User: The surface in question is a mixed patch, part greasy and part charged, formed by helices, strands and loops of a ParB/Sulfiredoxin domain-containing protein from Bacteroidota. A nanobody is modelled against it. Residues are counted straight along each chain, not by an antibody numbering scheme.

Target sequence: MELSLEEIEDRFNRIGKKTEKDKKHEEIFQAFELSTHKAVIPLWHTENKDIDLKKQSNDVPEIFCGVGFTILQNIDIEMLFTKIDVGNSEMFIEKELYNTSLLGEKISEIINHWENNEKLIPPTITINEINSERPLFPTDGKHRINVAHYFGATRIPILVYNQELKKVKEILL

Starting nanobody: QVQLVETGGGLVQPGGSLRLSCTASGFTYNIIRMTWYRQAPGKQRELVAVIIILPDFPNYTDSVRGRFTISRDNTKNMVYLQMNSLKPEDTAVYYCNVDFSSSWGQGTQVTVSS

Predicted complex (target, then binder):
């Protein structure tokens, strides 16, 4: 399949156009490659009034609108790792944020937020009926857990739907 | 009153397909989890598939992974189970549930002929 001169020029123009997000990712990634990156302190929203779950999800059916949640504070991150089913995710096993992740831009986005002292929503932890040895599942926030752990967090908040709160507490507390 | 209605079962040959539907109603609270279970005669009810809302996150037992697909209609309180490559071992009454409710529907029979 051969490309026309016009198609070649169009591809070249797209290659030369970087978004501000792309530039920020490259800056942060380069700092990690050169070992010049800043230490960041993970910062979290810890109150329900500061969290709008609709902004983190696609269209939500009417029957799920207004789902209540609770933020459990100060969860031992190592305990959490023993209970979470992450499959073969290298993000929870390895301390190399970029080398094996297909979502390196998401890692940089989290780091950028924390470099700017911006808070992020805690990871959402749900019951996993599939694997009794790993009875919890992070349906959102896998990358935030990994980045927080990389920067030395020993305790993090988690977000739990009220319907599952009792069961999650029985597993973690 | 919580009500769960399963439909879409039937008789199918091995290798065939069926699509099950579940409608949930009568809840006074919002639902975050919809689950399919199945029960063969003389056996315990067993988990098949689950979908968590916010964001949608489907998961499956190993026996059906790659063959079954759980999904929901984003505009309705319905959940579906698409069952492909059916085997005789899939023969069971299929039930849906929501948020670990103690309420159950009548289920829908799936029979994969030998």
């Amino acid at each position: 399949m051969e490309l026309s001169l016009e198609e070649i020029e169009d591809r070249f123009n797209r290659i030369g156009k970087k978004t501000e997000k792309d530039k920020k990712h490259e800056e942060i990634f380069q700092a990690f490659e050169l070992s010049t990156h800043k230490a960041v302190i993970p910062l979290w929203h810890t109150e329900n009034k500061d969290i709008d779950l609709k902004k983190q999800s696609n269209d939500v059916p009417e029957i799920f609108c207004g789902v209540g949640f609770t933020i459990l504070q100060n969860i031992d991150i190592e305990m959490l790792f023993t209970k979470i089913d992450v499959g073969n995710s290298e993000m929870f096993i390895e301390k190399e944020l970029y080398n094996t992740s297909l979502l390196g831009e998401k890692i940089s986005e989290i780091i950028n937020h924390w470099e700017n002292n911006e808070k992020l929503i805690p990871p959402t932890i749900t019951i996993n009926e599939i694997n009794s040895e790993r009875p919890l599942f992070p349906t959102d926030g896998k990358h935030r857990i990994n980045v927080a752990h990389y920067f030395g967090a020993t305790r993090i908040p988690i977000l739990v739907y009220n319907q599952e709160l009792k069961k999650v507490k029985e597993i973690l507390l | 009153q919580v009500q769960l209605v399963e439909t879409g079962g039937g008789l199918v040959q091995p290798g065939g397909s069926l699509r099950l539907s579940c409608t949930a109603s009568g809840f006074t609270y919002n639902i975050i989890r919809m689950t399919w279970y199945r029960q063969a005669p003389g056996k315990q009810r067993e988990l098949v598939a689950v979908i968590i809302i916010l964001p949608d996150f489907p998961n499956y037992t190993d026996s059906v992974r790659g063959r079954f697909t759980i999904s929901r209609d984003n505009t309705k309180n319905m959940v579906y189970l698409q069952m492909n490559s059916l085997k005789p071992e899939d023969t069971a009454v299929y039930y849906c549930n929501v948020d670990f409710s103690s309420s159950w529907g009548q289920g829908t029979q799936v029979t994969v002929s030998s």

What does the nanobody touch before anything is changed?

Reply: First, a caution: every structure and every binding outcome discussed here is a computed prediction, not a measurement.

In the starting model, CDR1 and CDR2 of the binder lie over a greasy area of the target made by Ile63, Phe64, Val67 and Tyr161. Binder Phe57 reaches target Phe137 and Thr139. Binder Arg33 forms salt bridges with target Glu129 and Glu164, and its side chain hydrogen-bonds to the backbone of target Ile127. In CDR3, binder Phe100 rests against target Ile127, Glu129 and Lys167.

User: The first candidate combines N30F in CDR1, I53F in CDR2 and F100N in CDR3. How does it do?

Reply: It comes out behind the starting design in the prediction, so the start remains the best design so far. Asn30 originally touches target Ile63, Phe64 and Val67, and its backbone hydrogen-bonds to Gln163. Ile53 sits against target Phe64, with a backbone hydrogen bond to Tyr161, and Phe100 covers Ile127, Glu129 and Lys167. The model can't place any of the three replacements reliably, so there are no new contacts to compare. F100N does trade a large aromatic ring for a small polar group beside Ile127, which may contribute, but the three mutations can't be separated.

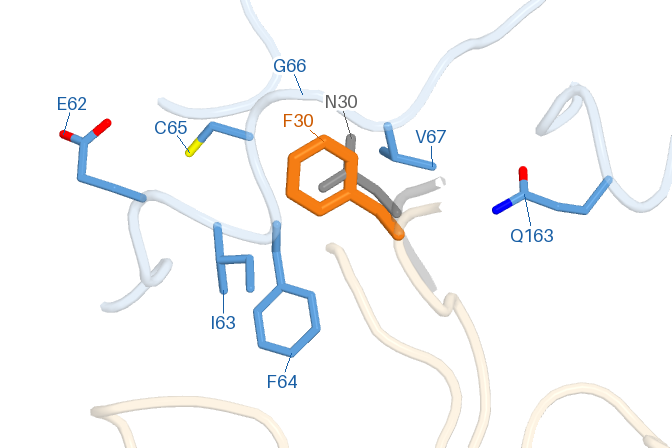
Close-up of N30F near target residues Ile63, Phe64, Val67 and Gln163, with the old side chain in gray, the new one in orange and the target's residues in blue. The close-ups each come from a single predicted structure, whose polar contacts are dashed; the text follows the consensus of the predictions, so the two can differ.

User: Next is a single mutation in CDR2, L54P, on the starting design.

Reply: L54P is predicted to be deleterious, and the start stays in place. Leu54 touches target Val60, Val67 and Tyr161, and its backbone hydrogen-bonds to Tyr161. Proline is smaller and more rigid, so it may not replace all of that. The new residue has no dependable position in the model, however, so the contacts themselves don't settle the cause.

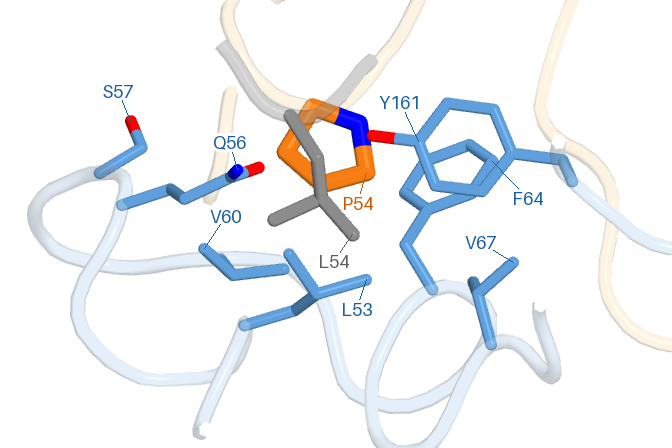
Close-up of L54P, with target residues Val60, Phe64, Val67 and Tyr161 among those drawn.

User: What about I32V in CDR1, again on the starting design?

Reply: I32V is expected to help, and it is carried forward in the new best design so far. Ile32 touches target Val67, Tyr161, Gln163 and Glu164. Val32 keeps the first three and gives up Glu164. Around it, binder Leu54 gains target Leu53 but loses Tyr161, Asp99 gains Gln163, Phe100 gains Glu164, and Asn30 loses Phe64. Valine is still greasy but slightly smaller, so it may suit this spot while letting its neighbours settle; that is an inference from a mixed set of changes.

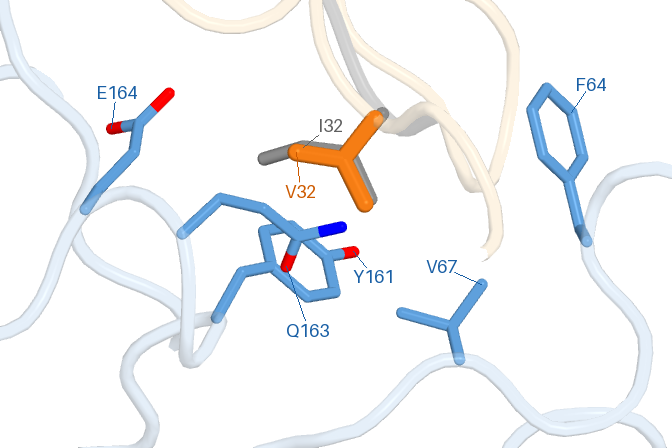
Close-up of I32V beside target residues Val67, Tyr161, Gln163 and Glu164.

User: With Val32 in place, a candidate adds I31V in CDR1 together with I53F and P58T in CDR2.

Reply: This one scores below the best design so far, which doesn't change. Ile31 touches target Ile63, while Val31 only grazes Phe64. Phe53 holds on to target Phe64, just as Ile53 does. Position 58 has no steady contact with the target as either proline or threonine. Nearby, binder Ile52 swaps target Thr139 for Thr126, and Leu54 regains Tyr161. Nothing here shows which of the three mutations is responsible.

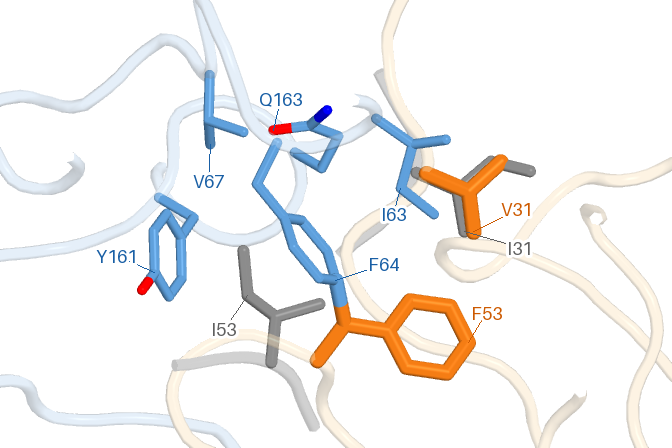
Close-up of I31V and I53F near target residues Ile63, Phe64, Tyr161 and Gln163.

User: And I53F by itself, on that same best design?

Reply: Alone, I53F is predicted to be deleterious too, so Ile53 is retained. The contacts don't obviously explain it: Phe53 still touches target Phe64 and even shows a backbone hydrogen bond to Tyr161, while the one listed loss is binder Leu54's contact with target Leu53. One possible reason is bulk, since phenylalanine is larger than the isoleucine that already covers this spot.

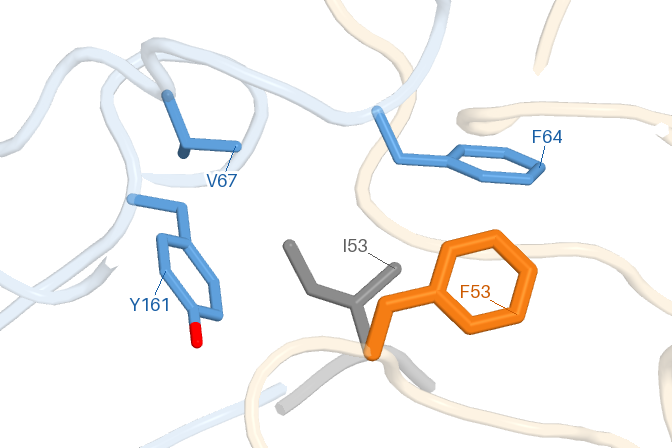
Close-up of I53F with target residues Phe64, Val67 and Tyr161.

User: Moving to CDR3, F100I replaces one greasy residue with another. What is predicted?

Reply: F100I is expected to hurt badly, and Phe100 stays. In the best design so far, Phe100 spans target Ile127, Glu129, Glu164 and Lys167. The model gives Ile100 no trustworthy placement. Isoleucine is hydrophobic but has no aromatic ring, so it probably can't cover the same mix of greasy and charged neighbours.

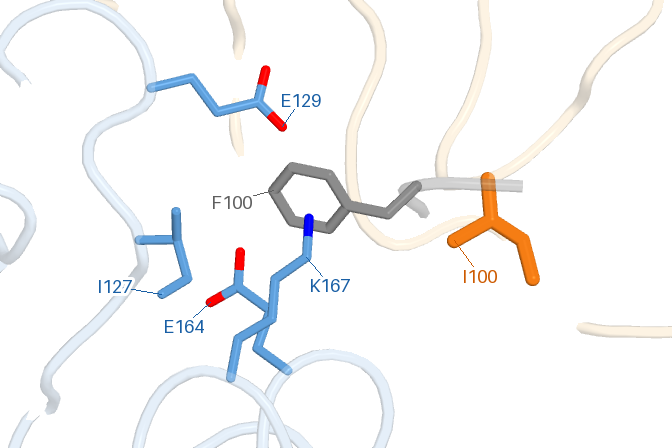
Close-up of F100I at target residues Ile127, Glu129, Glu164 and Lys167.

User: Now three neighbours in CDR1 change at once: Y29S, N30G and I31V.

Reply: The trio comes out ahead in the prediction, and all three mutations join Val32 in the new best design so far. Tyr29 touches target Gln163, whereas Ser29 makes only slight contact with Gly66 and Gln163. Asn30 loses its side-chain hydrogen bonds to the backbone of Cys65 and Gly66 and its contacts with Ile63 and Val67, but Gly30 keeps the backbone hydrogen bond to Gln163. Val31 still touches Ile63 and now also pairs with it backbone to backbone.

Elsewhere, binder Phe27 gains target Ile63, Ile53 gains Pro61 and Pro55 gains Thr139, while Leu54 loses Val60. Smaller side chains may let this loop rely more on its backbone. The gain belongs to the trio, as no candidate tests the three separately on this design.

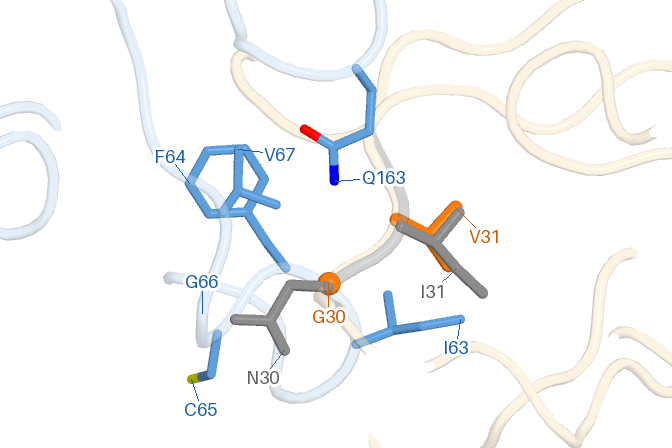
Close-up of N30G and I31V near target residues Ile63, Cys65, Gly66 and Gln163.

User: Another triple follows, spread over all three loops: R33E in CDR1, P55F in CDR2 and F100L in CDR3.

Reply: It scores far below the best design so far, which stands. Arg33 has salt bridges to target Glu129 and Glu164, a side-chain hydrogen bond to the backbone of Ile127, and contact with Ile127 itself. Pro55 touches target Thr139, and Phe100 has its usual place by Ile127, Glu129, Glu164 and Lys167. None of the replacements is placed with confidence. R33E would set a negative charge near two target glutamates, a likely source of repulsion, but the other two mutations may share the blame.

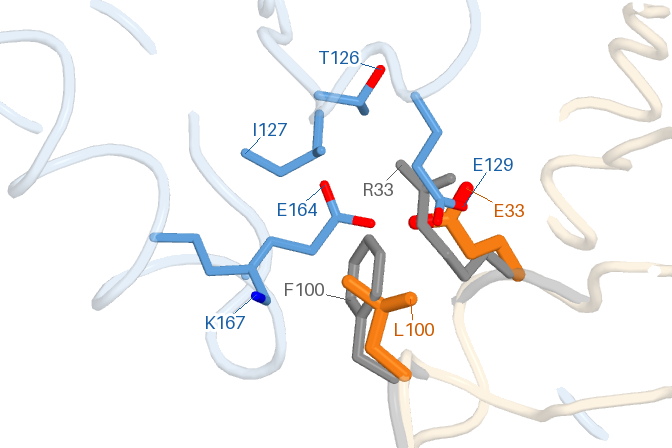
Close-up of R33E and F100L, the variant laid onto the earlier design's pose, with target residues Ile127, Glu129, Glu164 and Lys167.

User: L54P returns, this time paired with its neighbour P55D, on the best design so far.

Reply: The pair is predicted to be beneficial, and both mutations are carried forward. Leu54 had touched target Phe64 and made a backbone hydrogen bond to Tyr161; Pro54 instead touches Val67 and Tyr161. The larger change is at position 55. Pro55 touched only target Thr139, while Asp55 forms a salt bridge with target Lys55, hydrogen-bonds to Thr139 and Tyr161, and touches both of those residues.

Around them, binder Phe27 gains target Glu62 and Val32 gains Glu164. Arg72 trades Pro61 for Phe64, and Ile53 loses Pro61 and Ile63. A negative side chain facing a positive lysine is a sensible reason for the gain, though P55D is never tried alone. L54P alone came out behind on the starting design, but that was a different background.

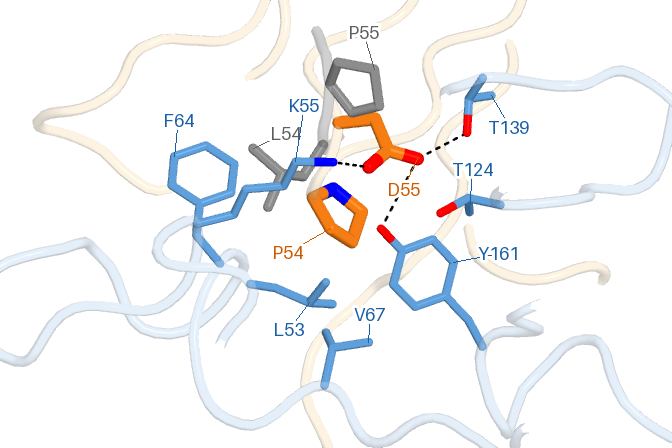
Close-up of L54P and P55D with target residues Lys55, Val67, Thr139 and Tyr161 among those drawn.

User: Does F100I look any different now that the surroundings have changed?

Reply: No, it is again strongly deleterious in the prediction, so Phe100 remains. Phe100 now touches target Ile127, Glu129 and Lys167, but Ile100 merely brushes Gln163. The whole pose shifts. Binder Tyr37 loses its hydrogen bond to target Glu129, Asp55 loses its salt bridge to Lys55, and Asp99 loses Gln163, against one gain, Thr61 on Ile130. The missing aromatic ring remains the simplest explanation.

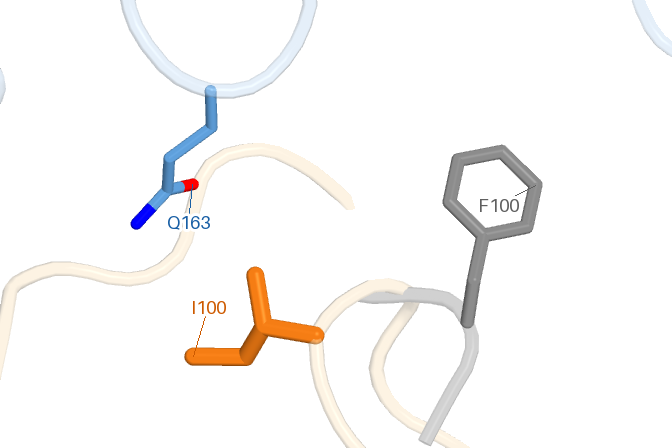
Close-up of F100I, the old binder laid onto the new pose, with target residue Gln163.

User: And I53F, retried on this design?

Reply: It falls well behind the best design so far, which is kept. Phe53 again touches target Phe64, as Ile53 does, so the direct contact isn't what goes missing. The losses lie around it: Ser29's hydrogen bond to target Gln163, Gly30's backbone pairing with Cys65, and Pro54's contact with Val67. Phe100 does gain Glu164. The extra bulk of phenylalanine may disturb these neighbours.

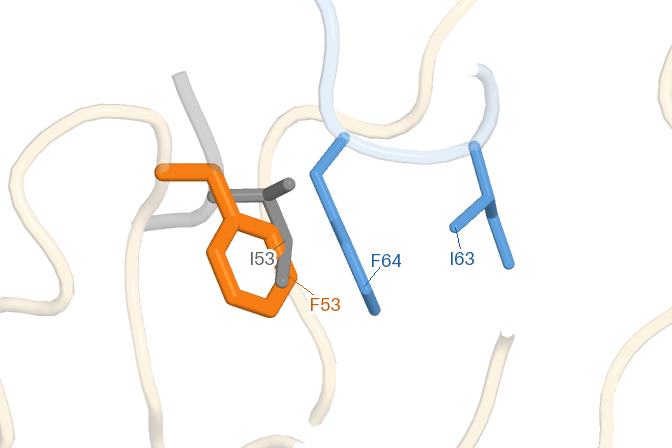
Close-up of I53F with target residues Ile63 and Phe64.

User: Next door to Phe100, what does S101G do?

Reply: It is predicted to be neutral, and the best design so far keeps Ser101. Neither serine nor glycine has a steady contact with the target here, which fits the lack of any clear effect.

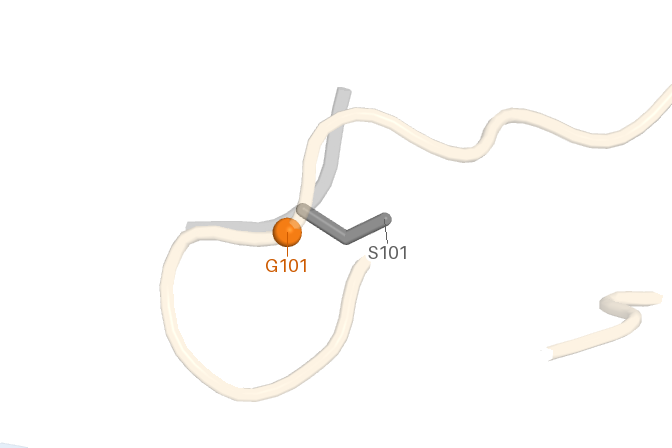
Close-up of S101G in CDR3, with no target residue close enough to be drawn.

User: Then F100L, on its own this time.

Reply: F100L is expected to hurt a great deal, so it is not adopted. Leu100 only skims target Glu129, where Phe100 covers Ile127, Glu129 and Lys167. In CDR1, Phe27 loses target Glu62, Gly30 loses its backbone pairing with Cys65, and Val31 loses Ile63. Leucine, like isoleucine, is greasy but not aromatic, and that seems not to be enough.

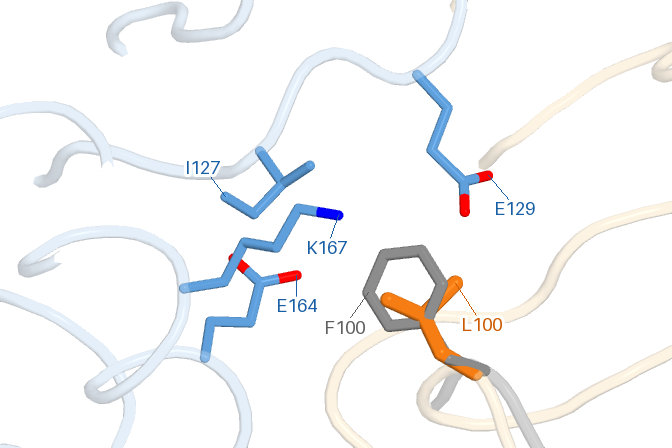
Close-up of F100L at target residues Ile127, Glu129, Glu164 and Lys167.

User: The next candidate puts I53F, F100I and S101G together.

Reply: The combination scores far below the best design so far, which is unchanged. Phe53 keeps target Phe64, Ile100 keeps Ile127 but not Glu129 or Lys167, and position 101 stays out of contact. Ser29 also loses its hydrogen bond to Gln163, and Asp55 loses both its hydrogen bond to and its contact with Thr139. On this same design, I53F and F100I were each strongly unfavorable alone and S101G was neutral, so the result is no surprise, though the share of each can't be read from it.

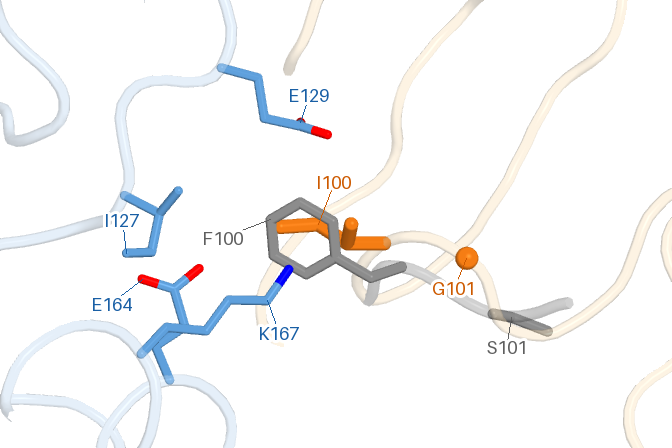
Close-up of F100I and S101G with target residues Ile127, Glu129, Glu164 and Lys167.

User: What about G30D and R33Y in CDR1 with D99E in CDR3?

Reply: That triple is predicted to be strongly deleterious, and none of it is kept. Gly30 pairs backbone to backbone with target Cys65 and has a backbone hydrogen bond to Gln163. Arg33 holds Glu129, Glu164 and Ile127, and Asp99 touches Gln163. The model places none of the new residues reliably. Tyrosine lacks the positive charge that answers the two target glutamates, which probably matters, but the three mutations were not tested apart.

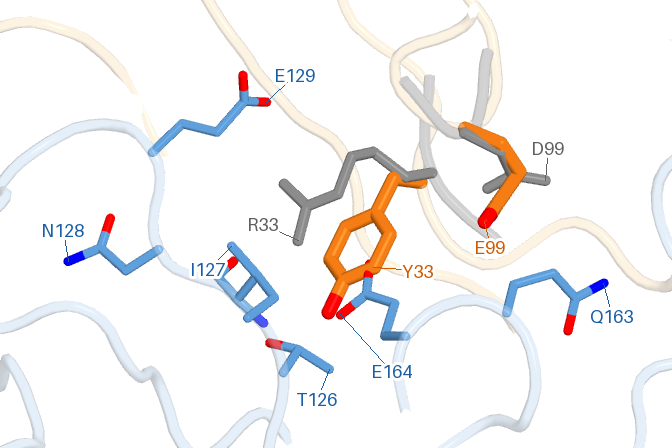
Close-up of R33Y and D99E, the variant laid onto the earlier design's pose, with target residues Ile127, Glu129, Gln163 and Glu164 among those drawn.

User: And F100Y, which keeps an aromatic ring at position 100?

Reply: F100Y makes little difference in the prediction, so the best design so far keeps Phe100. Tyr100 gains a hydrogen bond to target Glu164 and still touches Lys167, but gives up Ile127 and Glu129. Binder Tyr37 also loses its hydrogen bond to Glu129, and Asn77 loses one to the backbone of Glu62. The gain and the losses may roughly cancel.

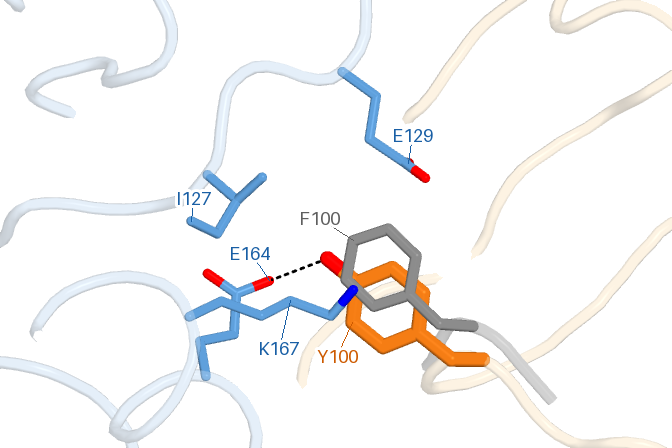
Close-up of F100Y with target residues Ile127, Glu129, Glu164 and Lys167.

User: So which sequence ends up on top, and how does it compare with the start?

Reply: The overall best is the design carrying Y29S, N30G, I31V, I32V, L54P and P55D. It is predicted to be far better than the starting nanobody, and its modelled interface is confident.

Final nanobody: QVQLVETGGGLVQPGGSLRLSCTASGFTSGVVRMTWYRQAPGKQRELVAVIIIPDDFPNYTDSVRGRFTISRDNTKNMVYLQMNSLKPEDTAVYYCNVDFSSSWGQGTQVTVSS

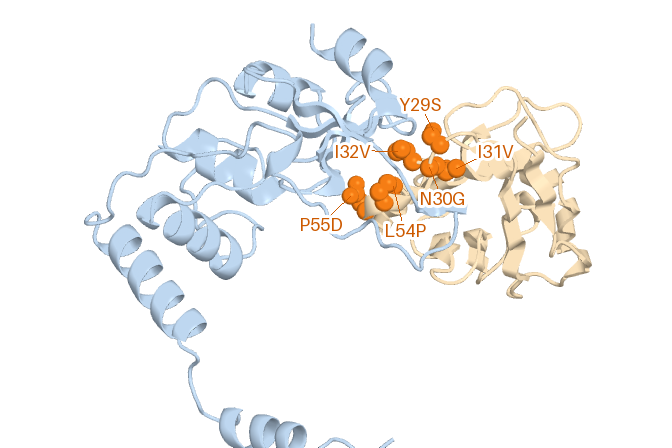
The whole final complex, with the target in pale blue, the binder in pale orange and the side chains that differ from the start as orange spheres.

User: What does this target seem to want from a binder?

Reply: The predictions favor an aromatic side chain at position 100, over target Ile127, Glu129 and Lys167. Phenylalanine and tyrosine score about alike, while isoleucine and leucine alone fall far behind; asparagine was tried only within a losing triple.

At position 33 they favor keeping arginine, whose positive charge meets target Glu129 and Glu164. Glutamate and tyrosine appeared only in triples that did much worse, so the case is strong in chemistry but not isolated.

In CDR1, valine at 32 is favored on its own evidence, against target Val67, Tyr161 and Gln163. Small residues at 29 and 30 with valine at 31 are favored as a set, with backbone hydrogen bonds to Ile63, Cys65 and Gln163 carrying much of the contact.

In CDR2, isoleucine at 53 suits target Phe64, and phenylalanine there is best avoided, since it came out behind each time. Aspartate at 55 gives target Lys55 an opposite charge and reaches Thr139 and Tyr161, but its support comes only from the pair with proline at 54, and that proline alone did worse on the starting design. Position 101 appears free to vary between serine and glycine, as it touches nothing on the target.